Designing a minibinder against a tetracyclin repressor-like protein

The target was the tetracyclin repressor-like C-terminal domain-containing protein from Enterobacteriaceae.

Target sequence: MKSRPWEAALENYLSAVAQCFTDKSTPSGCFIICTSSVLAASSEDIAATIKARHAVQEQTLVRFLEIRQQKGEIPAERNIRCLAKYLCCIIQGMSVSARENASYEELMQIVKTTVMLMPQLKKI

Starting binder: GKYFGFPEEEFEELMDFARRHDPDLSEEELMAVAFMYLFFKKGGFADDDEDRLDLFEINFPDNPKLIRIYREFLKEFN

The two are predicted to dock like this:
């Protein structure tokens, strides 16, 4: 039975997100949350900046899932755009929890639960 | 120490390489391109350089300067 490396890559991604949301020492260096904002750090419209960040994050996950689906790791009939949106909702919820003082360890419980459920989620 | 689970030394090597190719890059630009290289390649997000480049371009659209540096990374740091 072959390994499912895409779940491990997803865990690495979500773990980096959890670290970024709880790490006070690297607020500007997290590529997952701040990729487009690295170049737009002086934007006056905070809401538009956040919206743009979320759009890039969703597109990144869509492309990641597309790559895995094209290689046969995810069934061709799976709605990977819906799965990407679901994962974005999880990430945004982690952000809210971190702002409400959730620890890195608490966020990692969410990450591990999400990854553990991926075999079921990719069947939907 | 480490940045986002990767050794600081790997970041410094990539940033120094990028700085030599384009001395006008900001520290934020240097960190961003180095991080994206390490994450997409060593984090396992993509299996080949074409897919890694696609992911990079989603995150830095219409930025030929950073795309060029990222292509140099793919050539030099297998």
């Amino acid at each position: 039975m072959k390994s499912r490396p895409w779940e491990a890559a997803l865990e690495n991604y979500l773990s980096a997100v959890a670290q970024c949301f709880t790490d006070k020492s690297t607020p500007s260096g997290c590529f997952i949350i701040c990729t487009s904002s690295v170049l737009a750090a002086s934007s006056e419209d905070i809401a538009a900046t956040i919206k743009a960040r979320h759009a890039v994050q969703e597109q990144t996950l869509v492309r990641f899932l597309e790559i895995r689906q094209q290689k046969g790791e995810i069934p061709a009939e799976r709605n990977i755009r819906c799965l990407a949106k679901y994962l974005c909702c999880i990430i945004q919820g982690m952000s809210v929890s971190a702002r409400e003082n959730a620890s890195y360890e608490e966020l990692m419980q969410i990450v591990k639960t999400t990854v553990m459920l991926m075999p079921q989620l990719k069947k939907i | 120490g480490k940045y986002f689970g990767f050794p600081e030394e790997e970041f410094e090597e990539l940033m120094d390489f990028a700085r030599r190719h384009d001395p006008d890059l900001s520290e934020e630009e240097l960190m961003a391109v180095a991080f994206m290289y390490l994450f997409f390649k060593k984090g396992g997000f993509a299996d080949d350089d074409e897919d890694r480049l696609d992911l990079f371009e989603i995150n830095f659209p219409d930025n030929p300067k950073l795309i060029r540096i990222y292509r140099e990374f793919l050539k030099e740091f297998n």

Nothing was measured in a lab: the structures and outcomes are all computed predictions.

1. F40E+F45Y+D51A was predicted to weaken binding greatly, and the starting binder remained the current lead. Its Phe45 had rested against target Ala9, Tyr13 and Phe64, while its Asp51 formed salt bridges with target Arg63 and Lys71. The variant could not be placed reliably. A hydroxyl in a greasy patch and the lost charge pairs were both plausible causes.

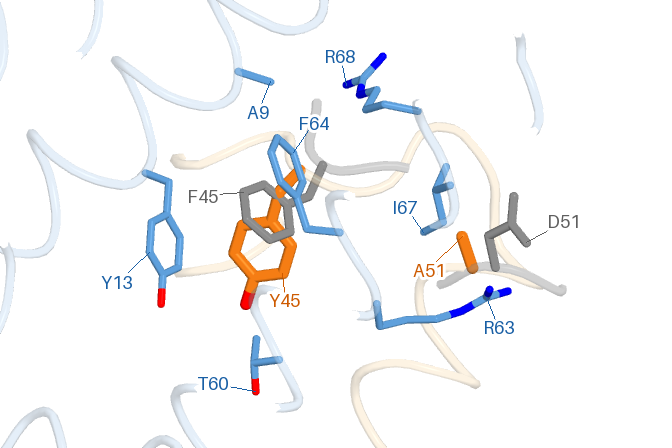
F45Y and D51A near target Tyr13, Arg63 and Phe64, with old side chains gray, new ones orange and target residues blue. Dashes in these pictures mark polar contacts in a single prediction; the discussion ignores those that don't recur across predictions.

2. F35W+F45V+A46T+N63S also scored far below the start, with no trustworthy pose. Binder Phe35 had touched target Phe31, whereas binder Ala46 and Asn63 made only glancing contacts. Short, branched valine may have underfilled the patch occupied by binder Phe45, though four swaps left the cause open.

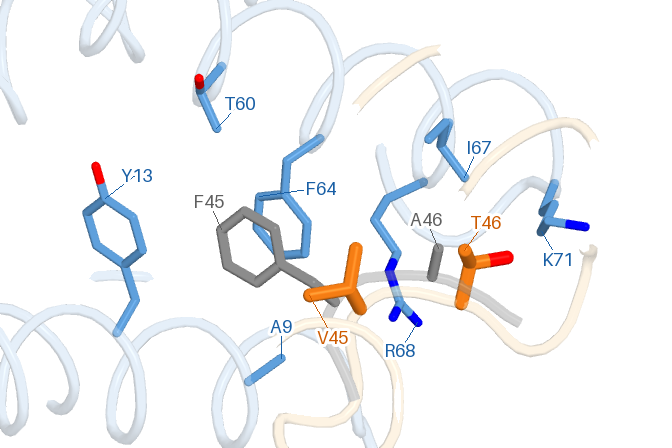
F45V and A46T, laid onto the earlier pose, near target Tyr13, Phe64 and Arg68.

3. M36K+G43A+F45M brought a predicted gain and became the current lead. Binder Met45, in a loop, kept contact with target Tyr13 and Phe64 and the backbone hydrogen bond to Arg68. Binder Ala43 met target Tyr13, where glycine had hydrogen-bonded to Asn12. Binder position 36 left target Phe31 and grazed Thr35. The pose shifted, perhaps allowed by methionine's flexibility, and the binder's N-terminal loop gained backbone hydrogen bonds to target Asp23 and Ser25.

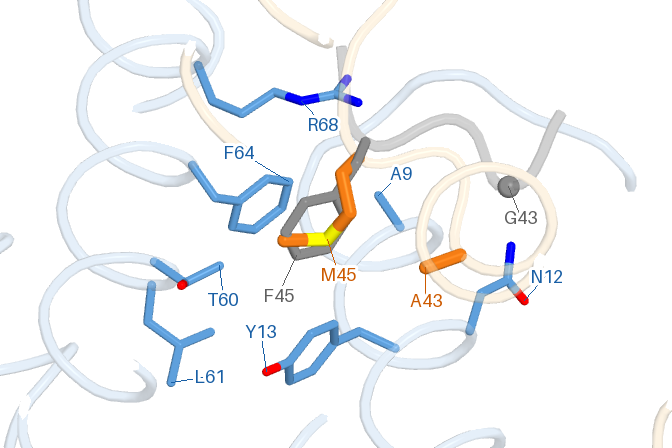
F45M and G43A near target Asn12, Tyr13 and Phe64.

4. With F35Y+A43L+G44D+D54L, the modelled interface deteriorated sharply, and the swaps were dropped. Binder Leu54, in helix 3, lost aspartate's salt bridge to target Arg63. Binder Leu43 put more bulk against target Asn12 and Tyr13, Tyr35 traded target Cys20 for Ile33, and Asp44 kept the backbone bond to target Arg68. Two hydrogen bonds from the binder's N-terminal loop also vanished. Lost charge pairing or crowding could have been responsible.

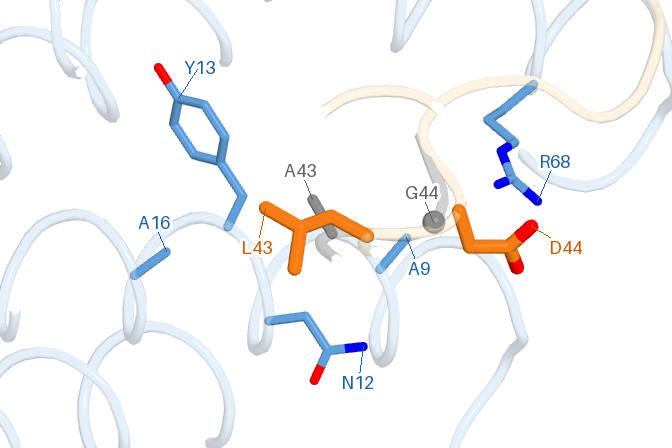
A43L and G44D near target Asn12, Tyr13 and Arg68.

5. F4G+M31E+F35G scored level with the current lead, which stayed. Binder Phe4 had touched target Cys20, Thr26, Cys30, Phe31 and Cys34; glycine made only a backbone hydrogen bond to Gln19. Binder positions 31 and 35 also gave up their cysteine contacts. New interactions, including binder Phe39 with target Ile33 and a salt bridge from binder Asp48 to target Lys71, may have compensated.

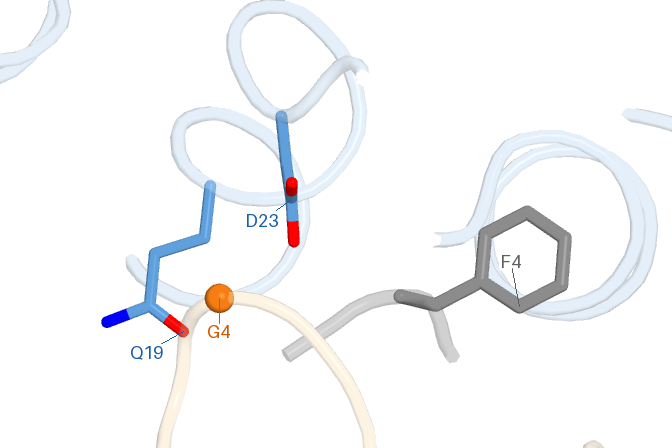
F4G, with the old binder laid onto the new pose, near target Gln19 and Asp23.

6. F39Y+L55S+F60Y gave a large predicted loss, without a dependable pose, and was discarded. All three swaps made hydrophobic contact residues more polar. Binder Phe39 had lain against target Tyr13, Ala16, Val17 and Cys20, Leu55 against target Arg63 and Ile67, and Phe60 against target Leu39. Burying a hydroxyl without a partner costs energy, which may explain the result.

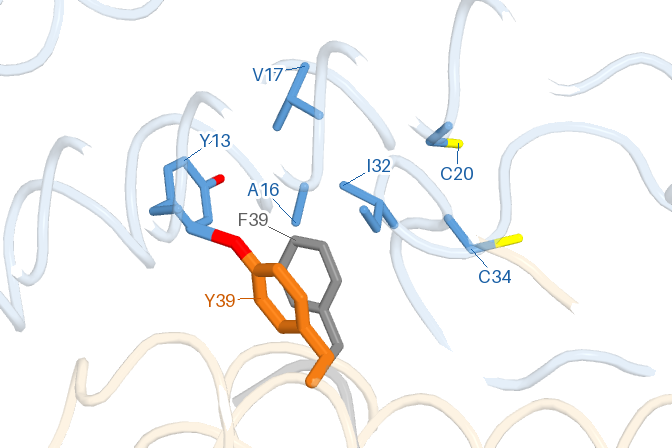
F39Y near target Tyr13, Ala16, Val17 and Cys20.

7. E28Q+K42I+N59M+L66V was expected to hurt binding badly and was not kept. No reliable complex emerged. Three of the replaced residues had only brushed the target, but binder Asn59 had touched target Val56 and hydrogen-bonded to Thr60. Methionine's side chain cannot reproduce that amide bond, making it the likeliest suspect.

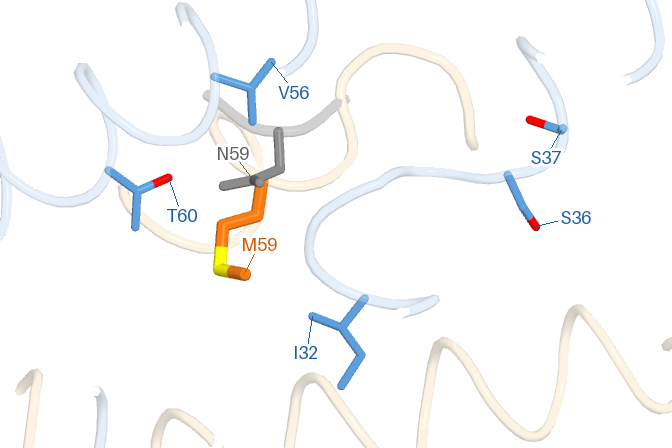
N59M near target Val56 and Thr60.

8. K36E+F40H+L55F scored below the current lead and was set aside. Binder Glu36 lost lysine's light contact with target Thr35, and His40 met target Thr60 less closely than phenylalanine had. Binder Phe55 reached target Thr60 and Phe64 but left Ile67. Its bulk may have displaced neighbors, since the hydrogen bonds from binder Gly44 to target Arg68 and from binder Asn59 to target Thr60 disappeared.

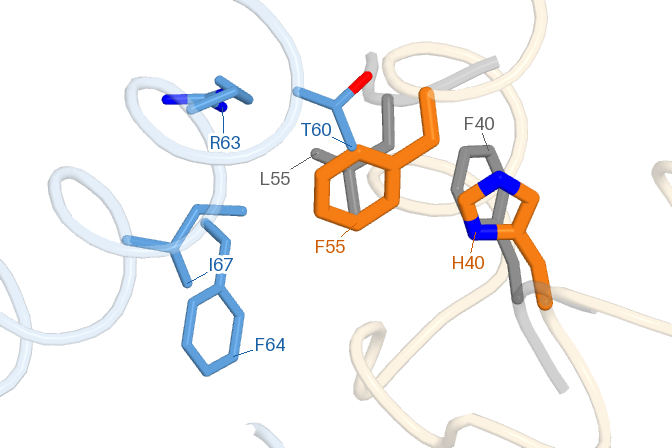
L55F and F40H near target Thr60, Arg63, Phe64 and Ile67.

9. F4D+M45N+N59T was predicted to weaken binding severely, so the current lead stood. Binder Phe4 and Met45, both on largely hydrophobic surfaces, became small and polar, and binder position 59 lost the amide that bonded to target Thr60. The pose was too uncertain to interpret. Because glycine at binder position 4 had been tolerated in step 5, losing that ring alone seemed an insufficient explanation.

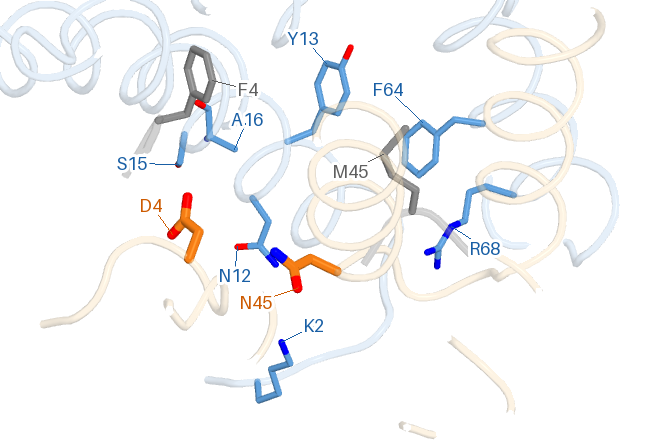
F4D and M45N, laid onto the earlier pose, near target Tyr13, Phe64 and Arg68.

10. E28D+D51A+F60W produced a predicted loss and was rejected. Binder Ala51 gave up the salt bridge to target Arg63 and most of the contact with Ile67. Binder Trp60 still touched target Leu39, while Asp28 moved from that residue to target Ile33. A new salt bridge between binder Asp47 and target Arg68 apparently did not make up the difference.

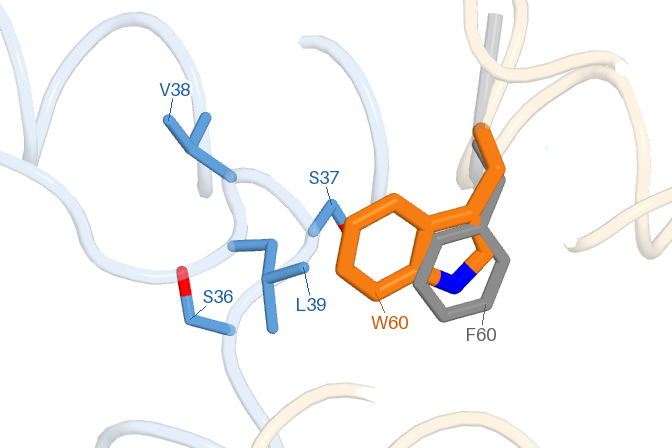
F60W near target Ser37, Val38 and Leu39.

11. M31E+F35G+F39M+R52Y improved the modelled interface and became the current lead. Binder Met39, in helix 2, kept target Tyr13 and Ala16 but exchanged Val17 and Cys20 for Ile33. Binder Glu31 and Gly35 shed their predecessors' cysteine contacts, and position 52 stayed clear of the target. Binder Ala43 and Asp54 drew closer to target Asn12 and Arg63, respectively, although the N-terminal loop lost hydrogen bonds. Less bulk may have let helix 2 settle better. M31E and F35G had also appeared in the neutral step 5, so no single swap could be credited.

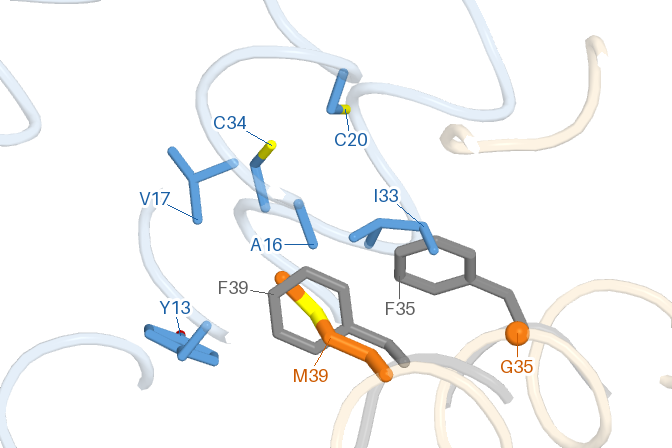
F39M and F35G near target Tyr13, Ala16, Cys20 and Ile33.

12. E28L+A43S+D51N+I58M was expected to hurt binding and was not carried forward. Binder Asn51 reduced the salt bridge with target Arg63 to a hydrogen bond, Met58 lost target Gln59, and Leu28 left target Leu39. Binder Ser43 hydrogen-bonded to the backbone of target Tyr13 in place of alanine's backbone bond to Asn12. The lost charge and thinner packing probably both mattered.

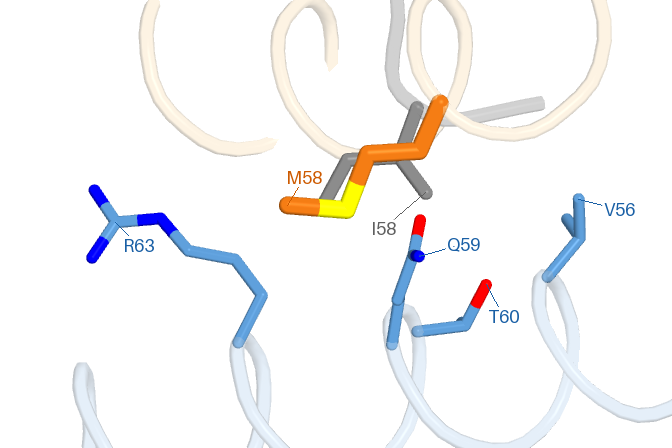
I58M near target Gln59 and Arg63.

13. Y3S+D51E+Y70F was predicted to strengthen binding and took over as the current lead. Binder Glu51, one carbon longer than aspartate, switched its salt bridge from target Arg63 to Lys71 while still touching Ile67. Binder Asp54 continued to pair with Arg63, so each positive charge had a partner on helix 3, a plausible source of the gain. Binder Ser3 lost tyrosine's contact with target Thr26, and position 70 remained outside the interface.

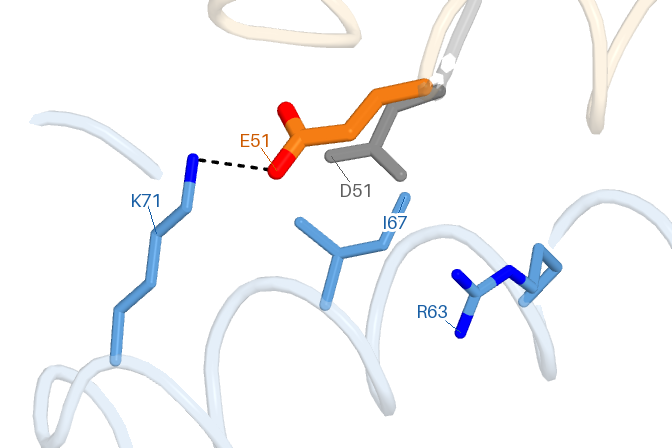
D51E near target Arg63, Ile67 and Lys71.

14. K36Q+D54E+F60L scored below the current lead and was dropped. Binder Gln36 lost lysine's hydrogen bond to the backbone of target Ile33, whereas Glu54 preserved the salt bridge to target Arg63. The pose shifted, and binder positions 28, 32 and 60 all came away from target Leu39. Uncovering that hydrophobic residue may have outweighed the new contacts along binder helix 3.

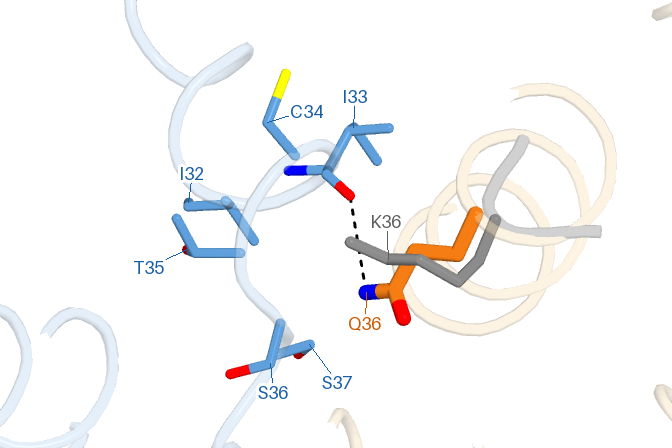
K36Q near target Ile32 and Ile33.

15. Under E13R+K36M+A46G, the modelled interface deteriorated, leaving the current lead in place. Binder positions 13 and 46 made little or no target contact before or after. Binder Met36 could not make the hydrogen bond to target Ile33, and binder Glu28 and Ala32 again left target Leu39. The parallel with step 14 suggested that lysine helped hold helix 2 in position.

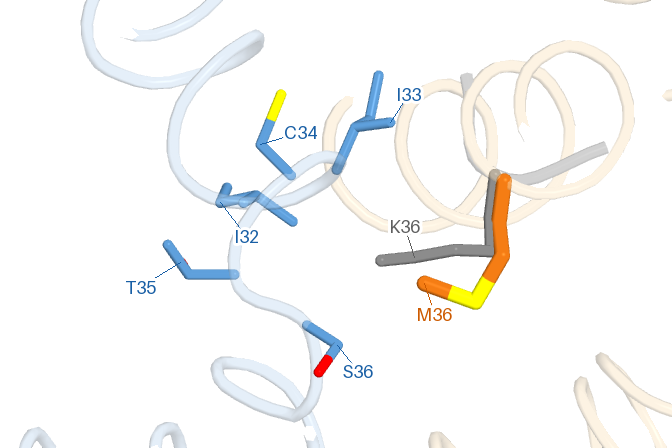
K36M near target Ile33 and Thr35.

16. G5Q+A32I+E51Y led to a large predicted loss and was discarded. Binder Tyr51 still touched target Ile67 but could not form the salt bridge with Lys71. Binder Gln5 lost glycine's backbone hydrogen bond to target Asp23. Binder Ile32 stayed on target Leu39, but binder Phe60 left it, perhaps crowded out, and binder Phe40 left target Tyr13.

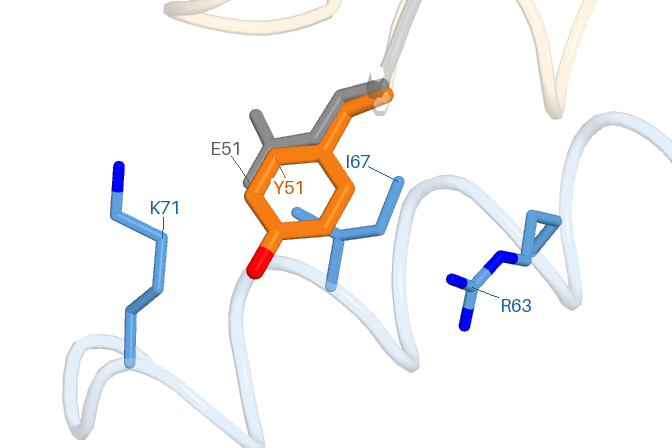
E51Y near target Arg63, Ile67 and Lys71.

The best design was the one from step 13, which combined the swaps of steps 3, 11 and 13. It scored far above the start, and its interface was predicted with confidence.

Final binder: GKSFGFPEEEFEELMDFARRHDPDLSEEELEAVAGKYLMFKKAGMADDDEEYLDLFEINFPDNPKLIRIFREFLKEFN

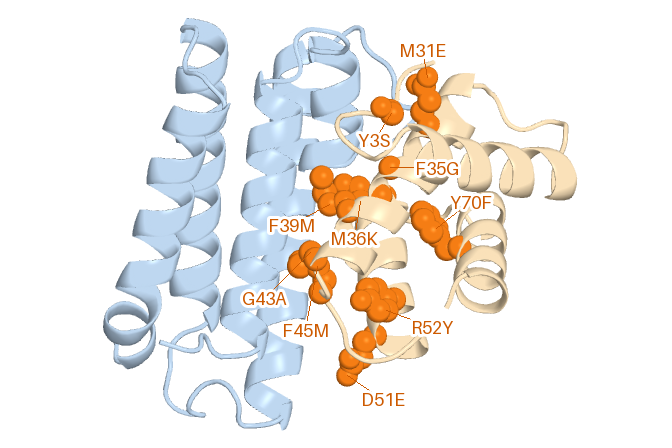
The whole final complex, with the target pale blue, the binder pale orange and side chains that differ from the start as orange spheres.

Because swaps always came in groups, the lessons for individual positions remain inferences. The predictions favored hydrophobic cover around target Tyr13, Ile33 and Phe64: flexible methionines at binder positions 39 and 45, phenylalanine at 40 and a small alanine at 43. They favored acidic binder residues at 47, 51 and 54 facing target Arg68, Lys71 and Arg63, with Leu55 and Ile58 alongside. Binder Lys36, Gly44 and Asn59 supplied hydrogen bonds to target Ile33, Arg68 and Thr60, respectively, and binder Ala32 and Phe60 covered target Leu39.

The predictions disfavored variants that put polar groups at binder positions 39, 45 or 55, removed the negative charge at 51 or 54, enlarged Ala43, or replaced Lys36, Asn59 or Phe60.